Design review of an antibody Fv against a Flavobacteriaceae DUF2007 protein

The starting design is an antibody Fv modelled across the strands and a helix of its target, a DUF2007 domain-containing protein from Flavobacteriaceae. All structures and effects on binding here are computed predictions, not measurements.

Target sequence: MMKEHIKIFTGTSILVNRLAYLLDQINIPSIIKDDRESGRLAGFGTFGDSSELHIFNTDLEQATNVIENFQKEIKK

Starting design: VH: EVQLVQSGAEVKKPGSSVKVSCKASGYTFTEHDMHWVRQAPGQGLEWIGEIDPSSGSTKYNQKFKDRATLTVDKSTSTAYMELSSLRSEDTAVYYCARGGQFPALGKMDVWGQGTLVTVSS VL: DIQMTQSPSSVSASVGDRVTITCKASQSISIWLAWYQQKPGKSPKLLIYKASNLESGVPSRFSDSGSGTDFTLTISSLQPEDFATYFCQQSSLYTTTFGGGTKVEIK

Predicted starting complex, target first:
Amino acid sequence: MMKEHIKIFTGTSILVNRLAYLLDQINIPSIIKDDRESGRLAGFGTFGDSSELHIFNTDLEQATNVIENFQKEIKK
Amino acid sequence: EVQLVQSGAEVKKPGSSVKVSCKASGYTFTEHDMHWVRQAPGQGLEWIGEIDPSSGSTKYNQKFKDRATLTVDKSTSTAYMELSSLRSEDTAVYYCARGGQFPALGKMDVWGQGTLVTVSS
Amino acid sequence: DIQMTQSPSSVSASVGDRVTITCKASQSISIWLAWYQQKPGKSPKLLIYKASNLESGVPSRFSDSGSGTDFTLTISSLQPEDFATYFCQQSSLYTTTFGGGTKVEIK
């Protein structure tokens, strides 16, 4: 299987960092992509836009329980 | 409430292009991917592609890669699907559909009302 | 691409019947499957996502089971409003694919 990063979540920076922390607790590395920061193209009024969390596709099955629990945690 | 409102029906000639709009409201537009799905009369659902509104990144069904273009306008929370080189078999209802915040969950939880595109000579 | 094979293509049933619809993926999709209901002239409506997670407002008579390649949607006691076409849907790393649909008709 070719190893590549996939997007698993898009949300506020606070939520993305929370999920990244939870995945780190089970030794799943992740990458946070913030299009404003990544591109340095964000306009003055676009701060606070969505962030993305990415993991290796080969880690998705192991991450499933963390993702499910996180979804329940943020669901209102 | 979350809503996706699409542009009206179109009648097009073969060889032309169509651009369907989908205006989103009631949620943070950049937090959800936007999908486009079509349904020919009497047929099933066919995924065209998706766009990440925050980055503009797109994924396409290989069948449409050379003819479909997905774009967004973040300032108006509107997604667009353009299909070029139209043929009669492109006659279908075209839907926009909001993806979840968890793309791996594979859900499209809110759908537009659909836009009928008729391609006839 | 992952192909989704849905069966049966149609089923005739009476109110109160238990209806079972299957969906097979050409390769493992783990639990990443959704089910949609579509009534004539209407947009599809999400029923179930991530295998076994009912969307808000969906009656508990709808359930699914399965993982990997074989998935089943069950309507435990068919109601008049359940006569519709049902589609399964997967999301892979690269594409999204729908099954061919199953029309549930009144017997």

HC and LC mark the binder's heavy and light chains, each numbered sequentially. CDR-H3 lies at the centre of the interface. HC Q101 rests on target F9 and hydrogen-bonds to the backbone of target T10, while HC F102 sits among target F9, I67, F70, Q71 and I74. On one flank, HC D33 and D52 form salt bridges with target K7. On the other, LC W32 covers target L60 and T64, LC K50 pairs with target E68, and LC Y49 hydrogen-bonds to target Q71.

The first variant combines HC F102L, HC K107G and LC S92N, and predicted affinity is higher. Leucine keeps the phenylalanine's contacts with target F9, I67, F70 and Q71 and gives up I74, so this largely hydrophobic patch does not appear to need an aromatic ring. Neither HC 107 nor LC 92 holds a steady target contact before or after. Nearby, HC L105 picks up target E68, while HC P103 leaves target K7 and HC A104 leaves target L60. No single swap can be credited, and all three pass into the working design, the best so far and the base for the next variant.

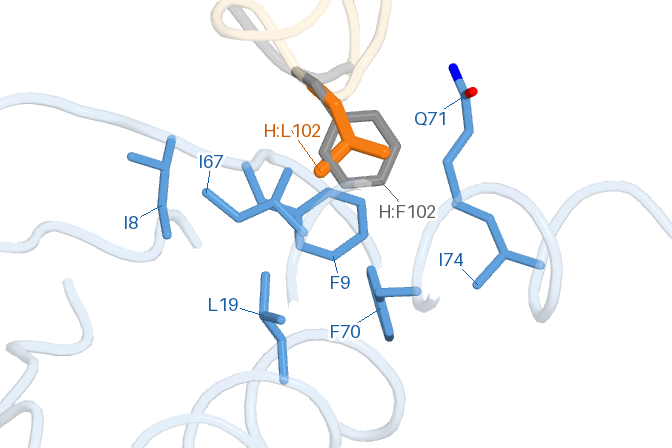
HC F102L among target F9, I67, F70, Q71 and I74, with the old side chain gray, the new one orange and target residues blue. The close-ups each come from a single predicted structure, whose polar contacts are dashed; a bond that most other predictions lack is treated as absent in the text.

With HC S54G, LC W32L and LC Y94S, predicted binding is reduced. In the working design, HC S54 hydrogen-bonds to target E52, LC W32 leans on target L60, and LC Y94 hydrogen-bonds to target E4 and N57. The variant cannot be placed reliably on the target. Each swap shrinks a contacting side chain, which may explain the loss, but their effects cannot be separated and none is kept.

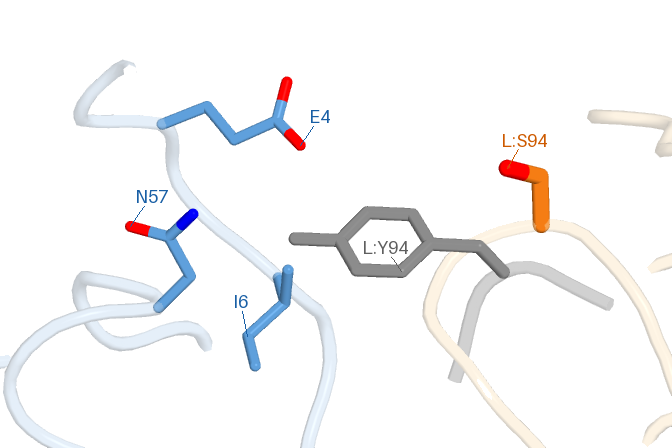
LC Y94S beside target E4, I6 and N57, overlaid on the working design's pose.

HC L105F alone gives a predicted loss. Leucine lies along the target helix against I67, E68 and Q71, whereas phenylalanine meets target L60, T64 and I67. HC L102 also loses target F70, and LC Y49 loses its hydrogen bond to target Q71. The larger ring seems to disturb the fit around the helix, and gains elsewhere, such as HC P103 returning to target K7, apparently do not compensate. Leucine stays.

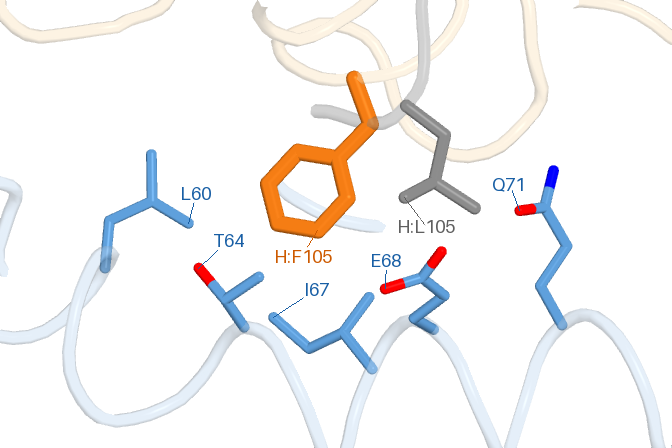
HC L105F against target L60, T64, I67, E68 and Q71.

Next comes HC Q101I, for which predicted affinity is far lower. Glutamine rests on target F9 and engages the backbone of target T10 through both its own backbone and its side chain. Isoleucine yields no dependable pose. It has no amide to offer, and its branching close to the main chain may also hinder the backbone pairing, so the working design is left as it is.

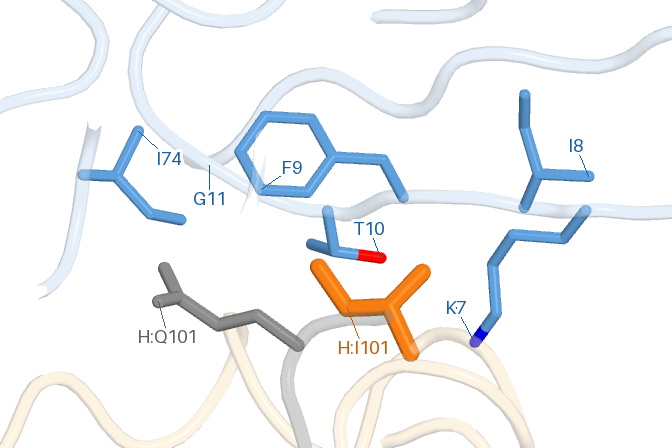
HC Q101I near target F9, T10 and G11, overlaid on the working design's pose.

The swap LC W32F reduces predicted binding. Tryptophan touches target L60, and with phenylalanine the placement of the complex becomes uncertain. A smaller aromatic ring might be expected to suit a leucine neighbour, so the contacts offer no clear explanation. The swap is dropped.

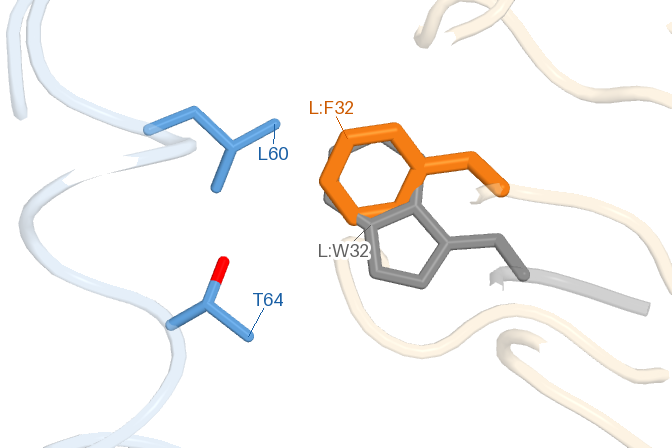
LC W32F next to target L60 and T64.

Combining HC Q101E, HC L102F and LC S30T brings a large predicted loss. No reliable pose emerges, and the variant is set aside. LC S30 has no steady contact to lose, and HC L102F restores the starting residue at the hydrophobic patch. HC Q101E replaces the amide that bonds to the backbone of target T10 with a charged carboxylate. That makes it a plausible cause, though this variant does not isolate it.

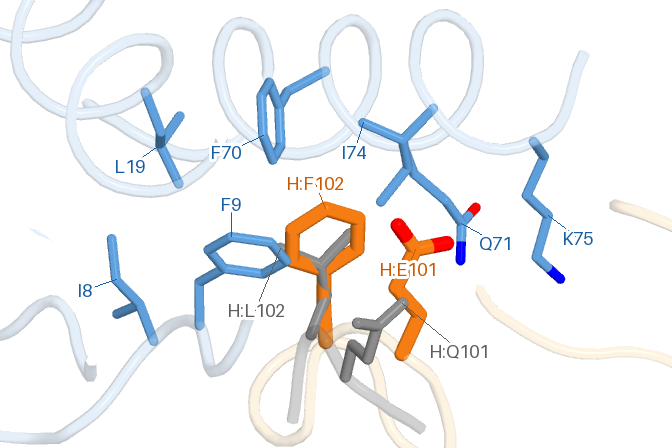
HC L102F and HC Q101E near target F9, F70, Q71 and I74, overlaid on the working design's pose.

With LC W32T, predicted binding is essentially unchanged. Threonine gives up the contact with target L60 and makes no steady one in its place, which suggests that this packing is dispensable. The loss with phenylalanine therefore cannot simply be put down to removing tryptophan. The working design keeps LC W32.

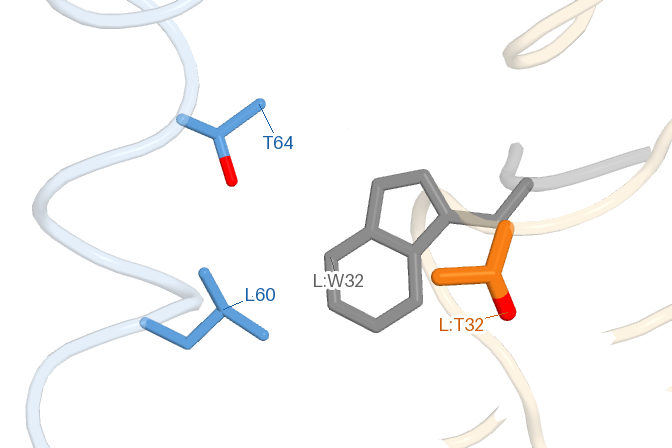
LC W32T next to target L60 and T64.

HC L105A lowers predicted affinity sharply. Leucine spans target I67, E68 and Q71, a reach that a methyl group is unlikely to match, and the alanine variant has no trustworthy pose. Read alongside the phenylalanine result, this suggests that the site favors a medium-sized aliphatic side chain. Leucine is retained.

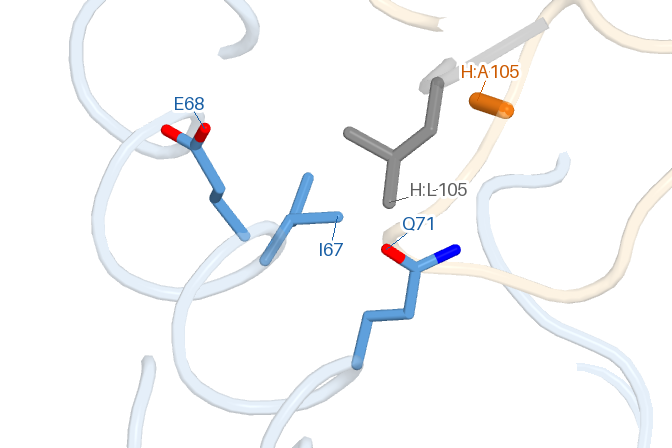
HC L105A beside target I67, E68 and Q71, overlaid on the working design's pose.

For HC Q101F, the result is a large predicted loss. A phenyl ring could in principle stack with target F9, but it cannot reproduce the side-chain hydrogen bond to the backbone of target T10, and the complex is not placed with confidence. As with isoleucine, hydrophobic surface seems a poor substitute for the amide, and the swap is not kept.

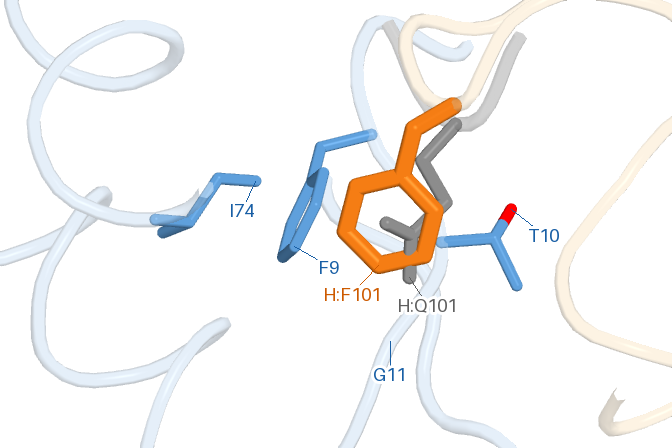
HC Q101F near target F9, T10, G11 and I74, overlaid on the working design's pose.

With LC I29N, predicted binding is improved. Neither residue at this CDR-L1 position contacts the target steadily, and the differences appear elsewhere. Framework residue HC K74 gains a salt bridge with target D35, while LC W32 leaves target L60 and LC K50 loses its packing and salt bridge with target E68. Replacing a hydrophobic side chain with a polar one may reshape the loop and shift how the Fv sits, although the contacts do not establish this. The swap joins the working design.

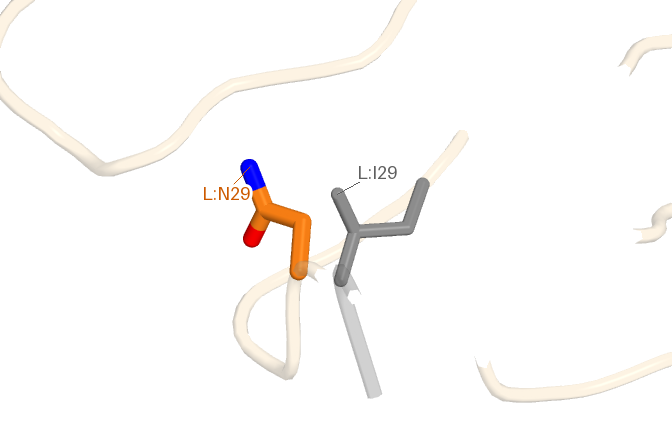
LC I29N, with no target residue close enough to be drawn.

HC Q101E on its own makes predicted affinity far lower. Glutamate is nearly the shape of glutamine, yet it leaves the pose unresolved. Its carboxylate cannot donate a hydrogen bond to the backbone of target T10, and charge is costly to bury, so the neutral amide is probably what matters. The swap is discarded, and it could by itself account for the earlier loss in combination.

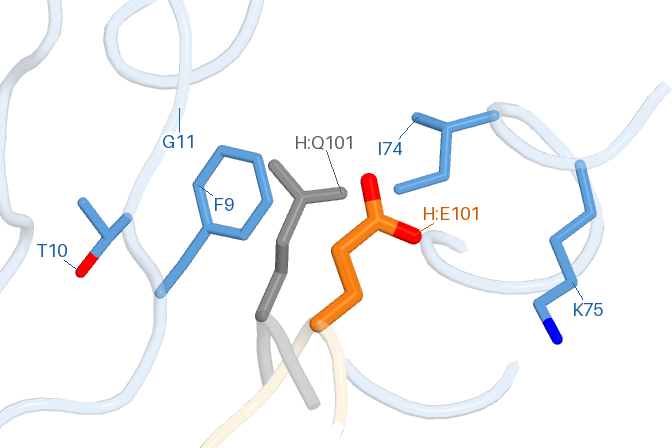
HC Q101E near target F9, T10, I74 and K75, overlaid on the working design's pose.

In CDR-L3, LC S91G gives a predicted gain. Neither serine nor glycine makes a steady target contact, and the only change elsewhere is that LC Y94 loses its hydrogen bond to target N57. Glycine may let the loop adopt a more comfortable backbone shape, but the contacts do not explain the gain. The swap is carried forward.

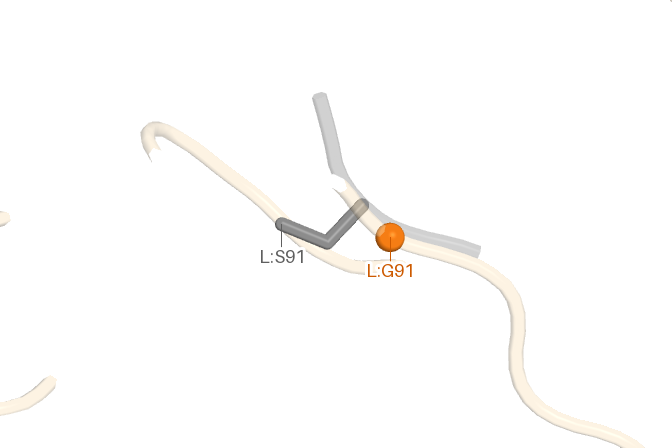
LC S91G, with no target residue near enough to appear.

Predicted binding after HC L102K is greatly reduced. Leucine nestles among target F9, I67, F70 and Q71, and the lysine variant finds no convincing position. The likely reason is that a charged amine would have to shed water in a mostly nonpolar site, with no acid among those residues to pair with. The working design keeps leucine.

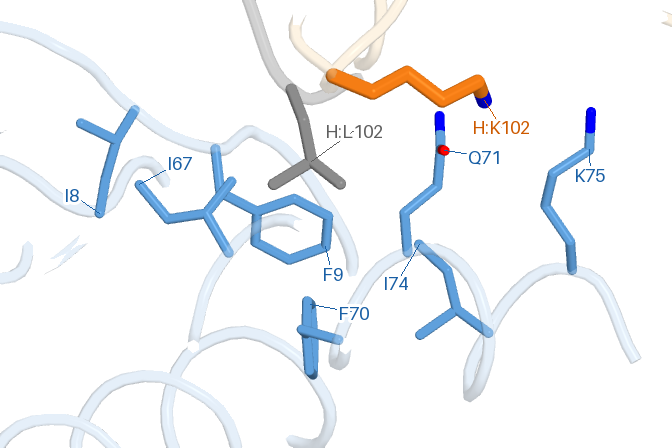
HC L102K among target F9, I67, F70 and Q71, overlaid on the working design's pose.

A variant carrying HC D52Y, HC P103M and LC N53S shows far lower predicted affinity. Beforehand, HC D52 forms a salt bridge with target K7, HC P103 lies against target I8, and LC N53 only grazes target K72. Afterwards the pose is too uncertain to read. Tyrosine removes a like charge near target E52 but also forfeits the salt bridge, and losing proline may loosen CDR-H3. The cause cannot be assigned, and none of the swaps is adopted.

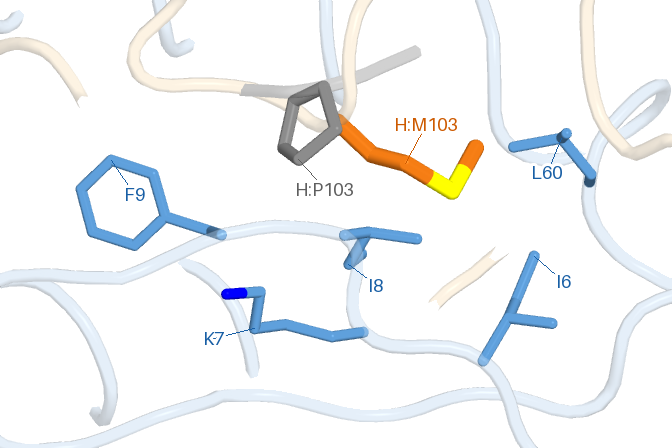
HC P103M near target I6, K7, I8, F9 and L60.

HC Q101E, now made in the working design that includes LC S91G, again produces a large predicted loss. Glutamine still holds target F9 and the backbone of T10 in this background, and glutamate still gives no reliable pose. The apparent need for the amide survives the light-chain change, so glutamine stays.

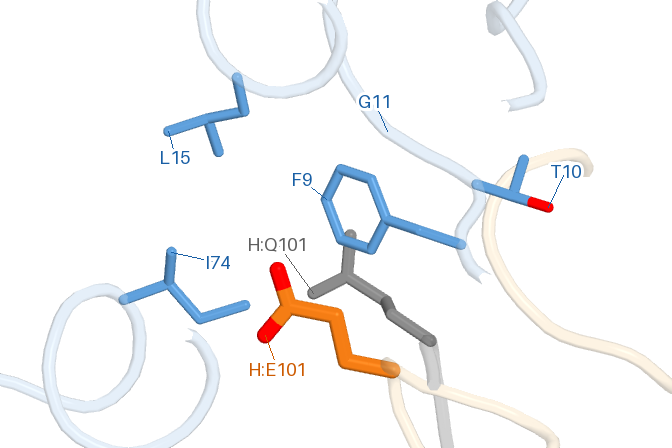
HC Q101E near target F9, T10, G11 and L15, overlaid on the working design's pose.

In CDR-H1, HC D33Y greatly reduces predicted binding. Aspartate forms a salt bridge with target K7, whereas tyrosine finds no steady partner. HC S54 gains a hydrogen bond to that lysine, and LC Y94 loses its packing against target E4. A neutral hydrogen bond seems unable to replace the charge pair, and the aspartate is kept.

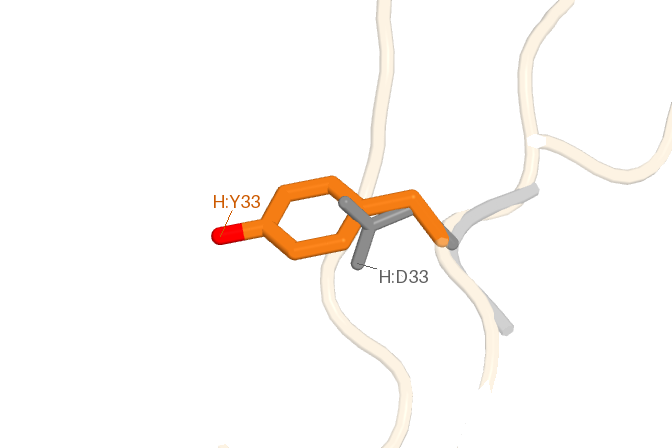
HC D33Y, with the earlier binder overlaid on the variant's pose and no target residue close enough to be drawn.

Together, HC E31H, HC P103W and LC Y94L give a predicted loss. Histidine keeps the glutamate's contact with target G11, adds T10 and S50, and hydrogen-bonds to the backbone of target D49. At HC 103, packing against target I8 gives way to a backbone hydrogen bond with it. Leucine at LC 94 loses the tyrosine's hydrogen bond and packing with target E4. That loss or the missing proline may outweigh the new contacts, but no swap is isolated and none is retained.

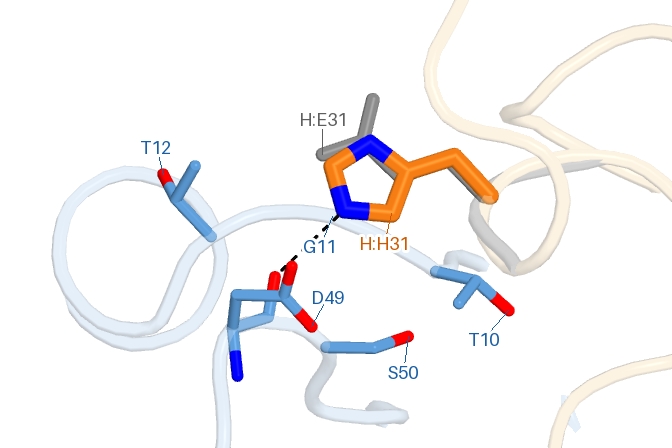
HC E31H beside target T10, G11, D49 and S50.

With HC S54K, predicted affinity is far lower. Serine only brushes target D35, S50 and E52. Lysine might seem a good match for the acids there, but the variant has no dependable pose. A long cationic side chain may be crowded, or repelled by target K7, though the contacts cannot decide this. Serine remains.

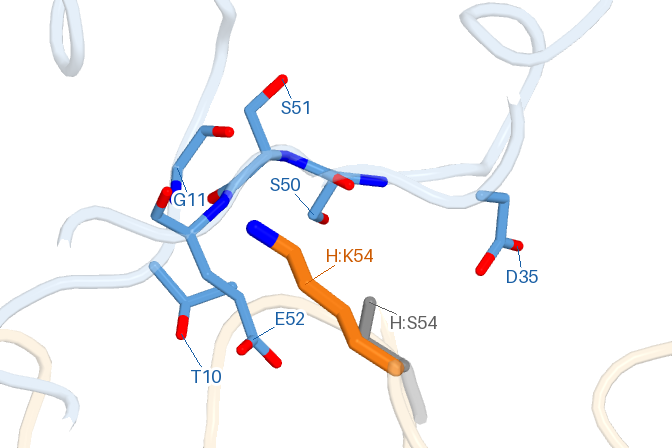
HC S54K near target D35, S50 and E52, overlaid on the working design's pose.

The best design overall carries HC F102L and K107G with LC I29N, S91G and S92N. Its predicted affinity is far higher than that of the starting design, and its interface is modelled with confidence.

Final design: VH: EVQLVQSGAEVKKPGSSVKVSCKASGYTFTEHDMHWVRQAPGQGLEWIGEIDPSSGSTKYNQKFKDRATLTVDKSTSTAYMELSSLRSEDTAVYYCARGGQLPALGGMDVWGQGTLVTVSS VL: DIQMTQSPSSVSASVGDRVTITCKASQSNSIWLAWYQQKPGKSPKLLIYKASNLESGVPSRFSDSGSGTDFTLTISSLQPEDFATYFCQQGNLYTTTFGGGTKVEIK

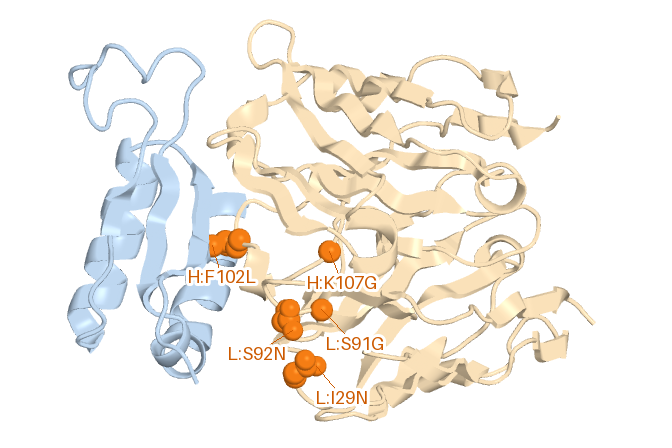
The final complex, with the target pale blue, the binder pale orange and side chains that differ from the start as orange spheres.

The predictions favor a binder anchored by CDR-H3, with glutamine at HC 101 to bond to the backbone of target T10, a hydrophobic residue such as leucine at HC 102 for target F9, I67 and F70, and leucine at HC 105 against target I67 and Q71. Target K7 appears to want an acid at HC 33. HC D52, HC P103 and LC Y94 are reasonable to preserve, though they are changed only in combination. The predictions disfavor hydrophobic or acidic residues at HC 101, lysine at HC 102 or HC 54, and a much smaller or bulkier side chain at HC 105. LC 32 tolerates threonine but not phenylalanine. The predicted gains traceable to single swaps, asparagine at LC 29 and glycine at LC 91, lie outside steady contact with the target, which favors keeping the central contacts and varying the loop positions around them.